Target, a DUF960 domain-containing protein from Eubacteriales: MKKIERYMTRGIQADVPMEIQLFLWELQTGIRKSNKEIDYLQVYDLIIEEGQQKIRHTSEEPEYEKEYVIQVEEPMTAKIYIIEDDYGDKLVETMLLAEEY

Starting antibody Fv, with VH and VL each numbered sequentially: VH: QVQLVQSGAEVKKPGESLKISCKGSGYSSTLRQIGWVRQKPGKGLEWVGIIMVKLGLTRYSPSFQGLVTFSADKSSSTAYLQWSSLQASDTAIYYCARVMRPGENEVMSVWGQGTTVTVSS VL: QSVLTQPPSASGTPGQRVTISCSGGSSNIGIFGVNWYQQLPATAPKLLIYNNDERASGVSDRFSGSKSGTSASLAISGLQSVDEADYFCAAADSISGAVLFGGGTKLTVL

Folding the sequences together gives this model.
Amino acid sequence: MKKIERYMTRGIQADVPMEIQLFLWELQTGIRKSNKEIDYLQVYDLIIEEGQQKIRHTSEEPEYEKEYVIQVEEPMTAKIYIIEDDYGDKLVETMLLAEEY
Amino acid sequence: QVQLVQSGAEVKKPGESLKISCKGSGYSSTLRQIGWVRQKPGKGLEWVGIIMVKLGLTRYSPSFQGLVTFSADKSSSTAYLQWSSLQASDTAIYYCARVMRPGENEVMSVWGQGTTVTVSS
Amino acid sequence: QSVLTQPPSASGTPGQRVTISCSGGSSNIGIFGVNWYQQLPATAPKLLIYNNDERASGVSDRFSGSKSGTSASLAISGLQSVDEADYFCAAADSISGAVLFGGGTKLTVL
């Protein structure tokens, strides 16, 4: 099993509350545990719905979609990517705001 | 793992259009993110920009904004760099490279062999 | 527009240790990782070092990198004639949104 290293951009660190960051990483861990291979691009659409945080997690190959509603102190609107890069001896997952791409 | 093979050398005249290609192969191969780099004769490396193949998202160096266009074809695992009107100053070798950690470290981990473009009267 | 500054040349004898510097600013090297590329004569560039000090797969441990503030350094120990090449540093830049390269350093092994 390859070592996985996780990074977040400055935009994630500055603008995304910690509890949301942690939840997205748990979703990423979960999809990776449930599948031998996942899409290198995982998309998280964050919207505020009735004062709660709605998160739509999607990927394309293989196709995946699931929605979550969670209670957080600072709900937000954003589009967030987690992108996998394969370095040969390790995998790297980077969380970034779509606007930072 | 992934290999990038670029199209052959091109000799063109000013004002002509051109589209060069960068084709990927390898296990589980999508191109993912492809960067383009220019090297004029006897000069250093210049970043042209990047394309995320899956979403078609592009970011161009300010020096190239409006001068070139990136595109890609997911089904053939091929990225393209194109000009609508070449100039003599576009004479250079153009490399494609697989980019890792876009928006962060921007690591160009695997490079194509380069396509030499010569623009002369 | 900002560029990274490298010495245009460097030299050493076989077995020697050589360093190549790369100077930038607070919008690039100061906040983003530095990558180093080797370009042998008439070939495409090859990744040597990424994120300041991490070696790419298959790269000899004779190559090492470091960063301090807005400057970075590539070190080559046990210099060999096959190390004769151009070396480029690179880093993202938050102001331009581009990747900046250094002007390159031509290393000669005497």

All structures and binding effects described here were predicted by computation, and none was measured.

## VH Q33→E/E104→D

The mutant VH Q33→E/E104→D ranked better than the starting design and became the template. VH E33 still lay against target Y101 and added a hydrogen bond to it. The shorter VH D104 kept target T9 and also engaged R10, hydrogen-bonding to its backbone. These gains apparently outweighed the like charges of nearby target D85 and E100, and a lost salt bridge from VL E54 to target K90.

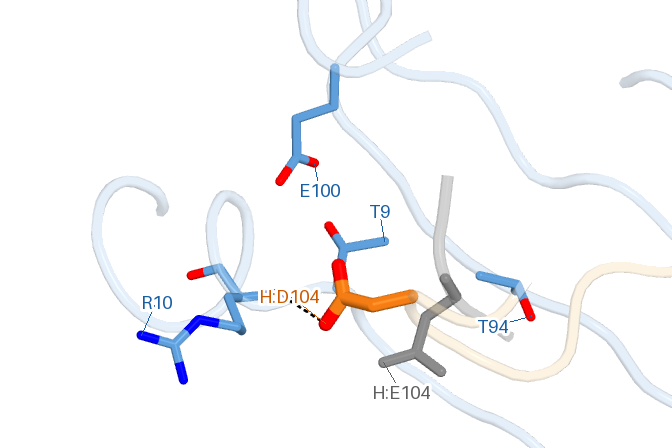
VH E104→D near target T9, R10 and E100, with the old side chain gray, the new one orange and target residues blue. Each close-up shows one of several predicted models, with close polar atoms joined by dashes; the description keeps to bonds found in a majority of the models.

## VH M100→S

Predicted affinity fell with VH M100→S. This CDR-H3 methionine had covered target D85, D86 and Y87. Serine hydrogen-bonded to Y87 but no longer reached D86, and VH P102 lost touch with Y87. Coverage here seemed worth more than a new polar bond.

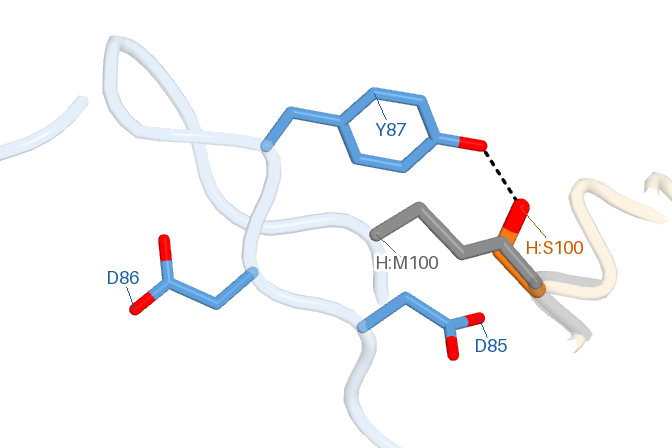
VH M100→S beside target D85, D86 and Y87.

## VH R32→F/I51→L

VH R32→F/I51→L ranked worse than the template. In CDR-H1, phenylalanine preserved the packing against target Y40 but could not replace arginine's salt bridge and hydrogen bond to target E84. VH K54 also lost contacts with target Y40 and E60. VH I51 had only grazed target Y101, so removing the arginine was the likelier cause.

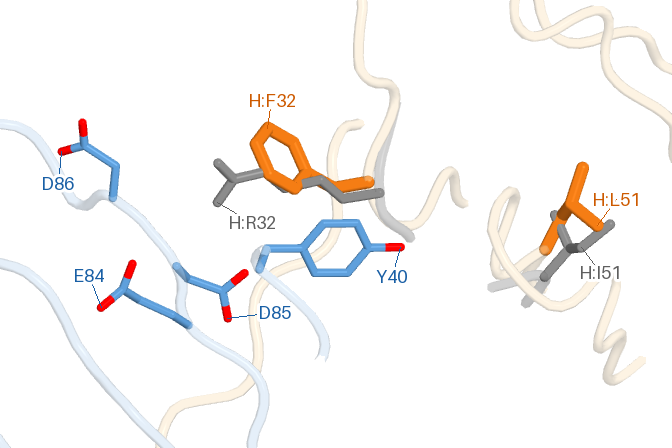
VH R32→F/I51→L with target Y40, E84, D85 and D86.

## VH E33→G/K54→R

With VH E33→G/K54→R, predicted affinity fell sharply. No reliable complex emerged, leaving only the old contacts as clues. Glycine removed the side chain bonded to target Y101, while the bulkier arginine may have fitted poorly where the CDR-H2 lysine had paired with target D39, E60 and E61.

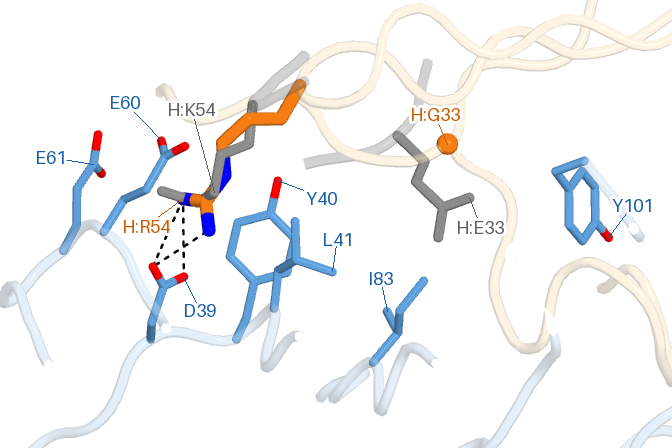
VH E33→G/K54→R with target D39, E60, E61 and Y101.

## VH R32→Y/VL I31→M

The combination VH R32→Y/VL I31→M ranked far worse. Tyrosine rested against target Y40 and methionine against target R10, each making a backbone hydrogen bond. As with phenylalanine, however, the bonds to target E84 disappeared, again suggesting a need for positive charge at VH 32. Packing against target Y81 and Y7 also thinned.

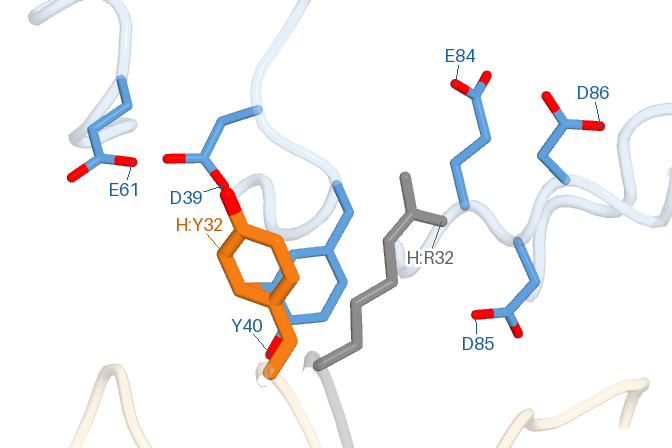
VH R32→Y near target Y40, E84 and D85.

## VH R101→K/VL Y50→H

VH R101→K/VL Y50→H brought a large fall in predicted affinity, and the binding mode became uncertain. In the template, VH R101 had touched target Y101 and made backbone hydrogen bonds to D85 and T94, while the framework residue VL Y50 had engaged target Y87 and K90. Conserving the positive charge was not enough to sustain this pair.

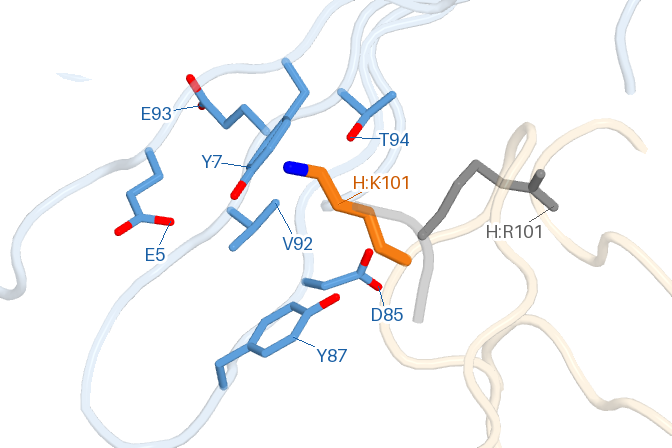
VH R101→K laid onto the template's pose, near target Y7, D85, Y87 and T94.

## VH V107→I/VL G33→A

Predicted affinity rose with VH V107→I/VL G33→A, which became the template. The larger isoleucine just brushed target Y87, and VL 33 made no lasting target contact before or after. Elsewhere, VH R101 gained packing against target I83, while VH K54 lost its hydrogen bond to target Y40 and VH P102 left target Y87. The contacts did not clearly explain the gain.

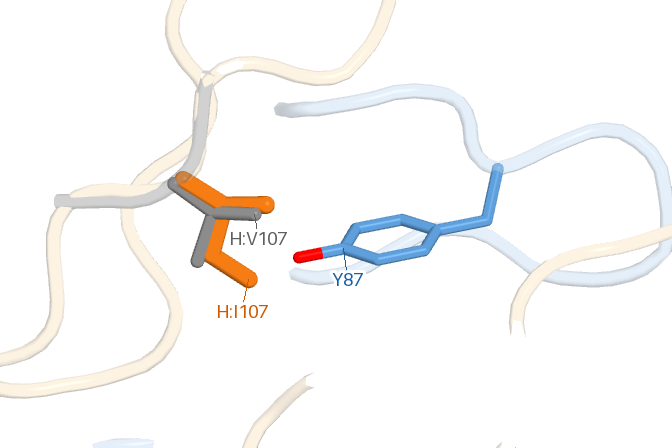
VH V107→I beside target Y87.

## VH I50→V/D104→A

Against the new template, VH I50→V/D104→A ranked far worse and could not be placed confidently. VH I50 had only skimmed target Y101, whereas VH D104 had touched target T9 and held R10 through a salt bridge and a hydrogen bond. Alanine's side chain could supply neither bond, a plausible cause that was not tested alone.

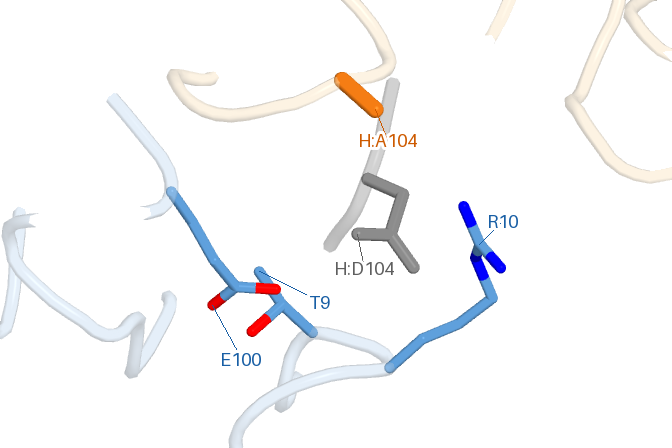
VH D104→A laid onto the template's pose, near target T9, R10 and E100.

## VH E33→D/R59→V

Predicted affinity fell steeply for VH E33→D/R59→V. Aspartate kept the hydrogen bond to target Y101 but not the packing, and valine lost arginine's bond to that residue's backbone. The binder shifted, with VH R32 trading its salt bridge from target E84 to D85. The shorter side chains may have lacked the reach to hold the original arrangement.

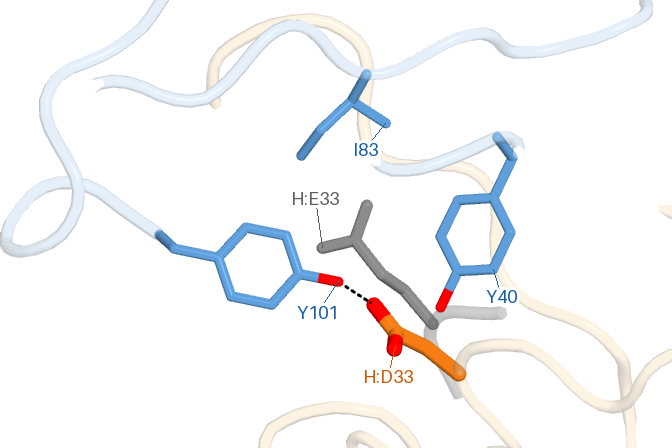
VH E33→D with target Y40, I83 and Y101.

## VH R101→L/I107→V

The mutant VH R101→L/I107→V ranked far worse. Leucine retained the backbone bonds to target D85 and T94 and the contact with Y101, but lost I83. The restored valine grazed target Y87, as isoleucine had. Farther away, VH R32 lost its salt bridge to target E84, and CDR-H2 packing on target L41 and Y81 loosened, suggesting that the disturbance spread beyond CDR-H3.

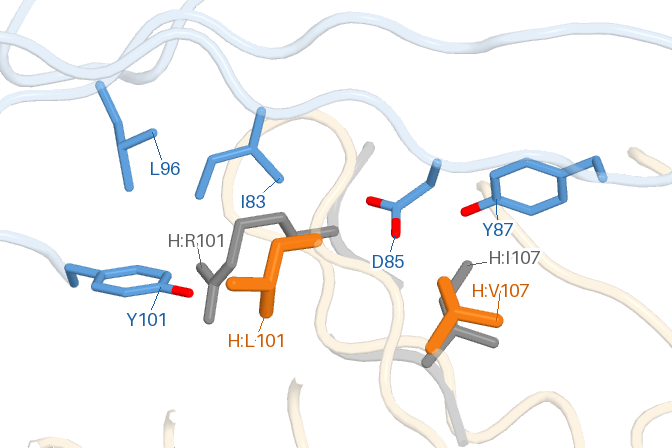
VH R101→L/I107→V with target I83, D85, Y87 and Y101.

## VH S29→A

VH S29→A left the ranking essentially unchanged and was not kept. Neither side chain at this CDR-H1 position steadily touched the target, so the hydroxyl appeared dispensable.

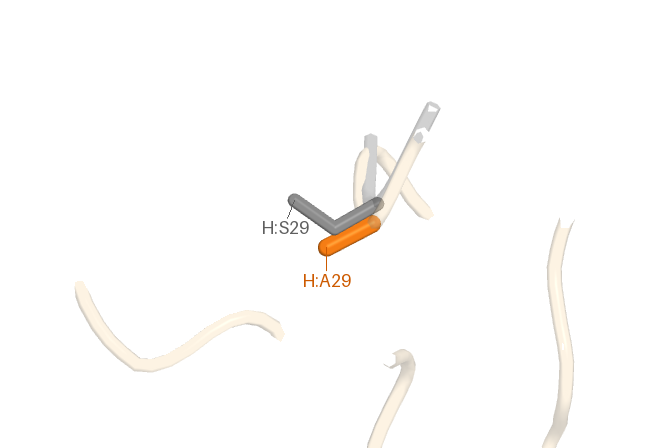
VH S29→A, with no target residue close enough to be drawn.

## VL S94→K

Predicted affinity held about level with VL S94→K, and the template stayed the same. The CDR-L3 serine had made only glancing contact with target R10, and lysine found no stable partner.

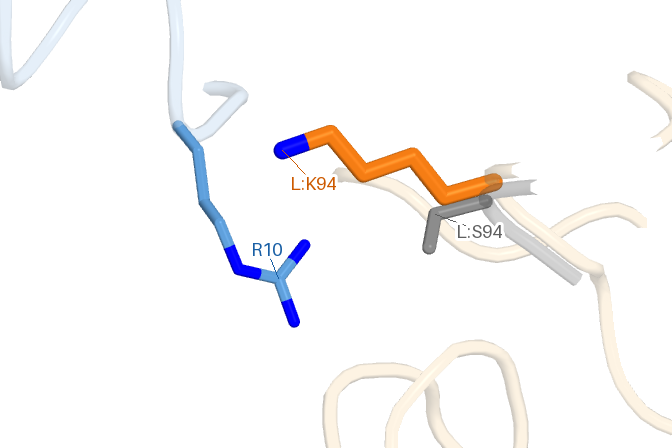
VL S94→K near target R10.

## VH R59→A/R101→H

VH R59→A/R101→H ranked far worse, with no dependable model of the complex. Both arginines had contacted target Y101, and VH R101 had also met target I83, D85 and T94. Their length or charge may have mattered, but the two mutations could not be separated.

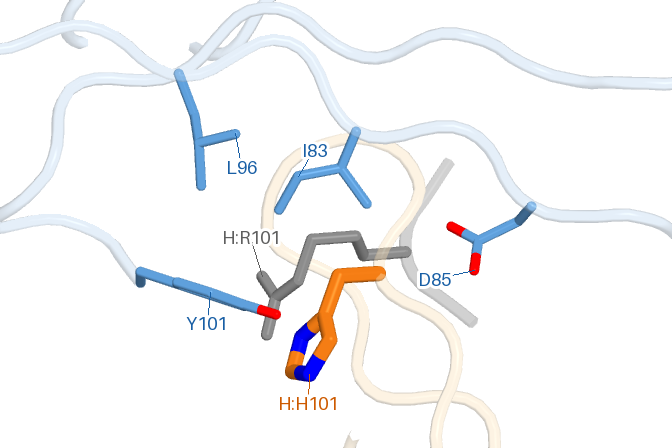
VH R101→H with target I83, D85, L96 and Y101.

## VH L55→R/R59→Y

A large fall in predicted affinity followed VH L55→R/R59→Y, and the binder's placement was unresolved. VH L55 had nestled against target L41 and Y81, a hydrophobic patch probably ill suited to a charged group. Tyrosine also replaced the arginine that had bonded to the backbone of target Y101.

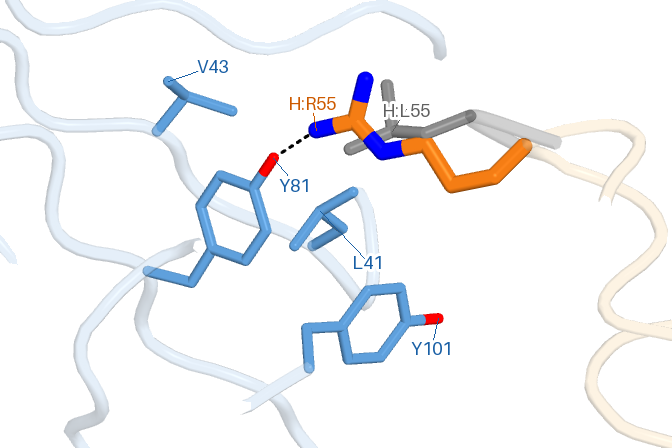
VH L55→R near target L41, V43, Y81 and Y101.

## VH P102→Q

The single mutation VH P102→Q ranked better and was carried forward. Proline had simply rested against target Y7. Glutamine kept that contact, hydrogen-bonded to Y7 and reached target V92, probably helped by its length and amide group. VH R101 and I107 also engaged target Y87 more closely, although the hydrogen bonds from VH R59 to target Y101 and from VH R101 to target T94 were lost.

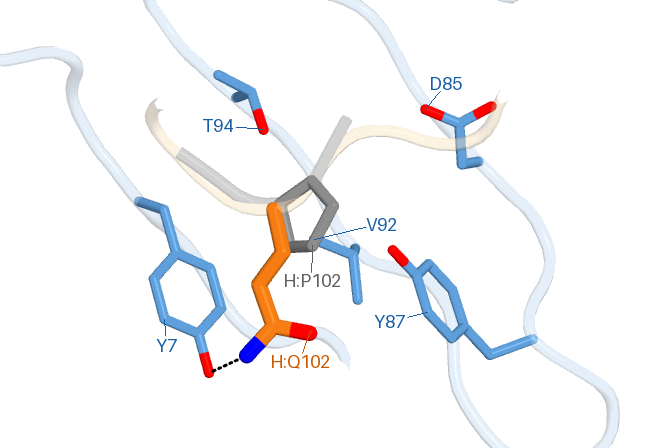
VH P102→Q among target Y7, Y87, V92 and T94.

## VH K54→V/VL Y50→M

Predicted affinity fell with VH K54→V/VL Y50→M. Valine still touched target Y40, L41 and E60 and made a backbone bond to Y40, but gave up the salt bridges to D39, E60 and E61. Methionine preserved the packing against target Y87, so the missing charge was the more probable cause.

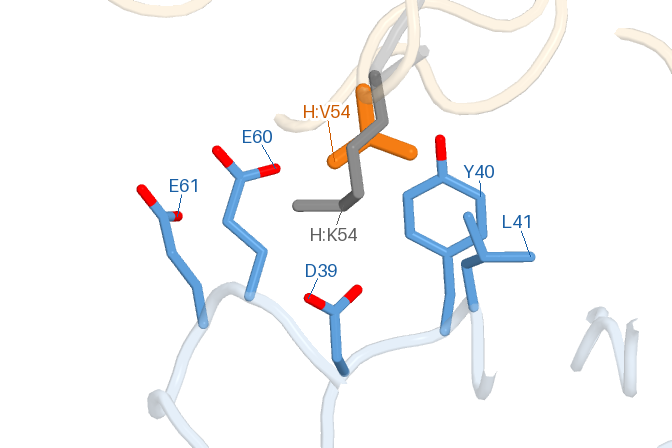
VH K54→V with target D39, Y40, L41, E60 and E61.

## What the predictions favored

The best design carried VH Q33→E/P102→Q/E104→D/V107→I and VL G33→A. It ranked far better than the start and had a confidently predicted interface.

Final sequence: VH: QVQLVQSGAEVKKPGESLKISCKGSGYSSTLREIGWVRQKPGKGLEWVGIIMVKLGLTRYSPSFQGLVTFSADKSSSTAYLQWSSLQASDTAIYYCARVMRQGDNEIMSVWGQGTTVTVSS VL: QSVLTQPPSASGTPGQRVTISCSGGSSNIGIFAVNWYQQLPATAPKLLIYNNDERASGVSDRFSGSKSGTSASLAISGLQSVDEADYFCAAADSISGAVLFGGGTKLTVL

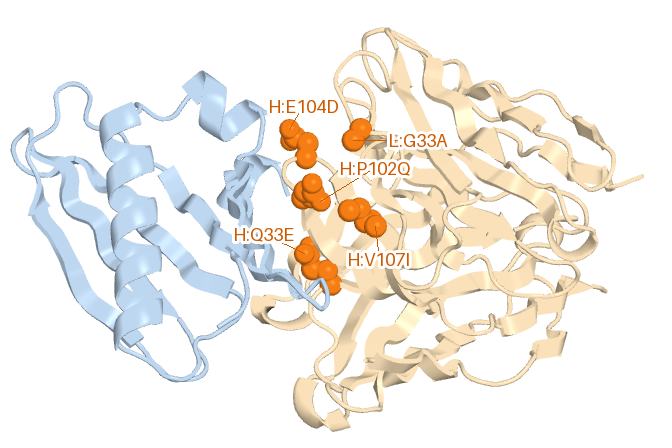
The final complex, with the target pale blue, the binder pale orange and side chains that differ from the start as orange spheres.

The predictions favored an interface carried mainly by VH, with positive side chains facing the target's acids: VH R32 at E84, and VH K54 at D39, E60 and E61. Hydrophobic VH M52, L55 and L57 covered the patch formed by target L41, Y81, I83 and Y101, with VH E33 and R59 also meeting Y101. In CDR-H3, they favored long side chains at VH M100 and R101, a hydrogen-bonding glutamine at VH 102 for target Y7, and a short acid at VH 104 beside target R10. VH I107 and VL Y50 supplied packing for target Y87.

The changes to avoid, by these predictions, were removing the charge at VH 32, 54 or 104, shortening VH 33 or 100, adding charge at VH 55, and replacing VH R59 or R101. Of these preferences, only those at VH 100 and 102 came from single mutations; the rest were inferred from paired mutations and modelled contacts.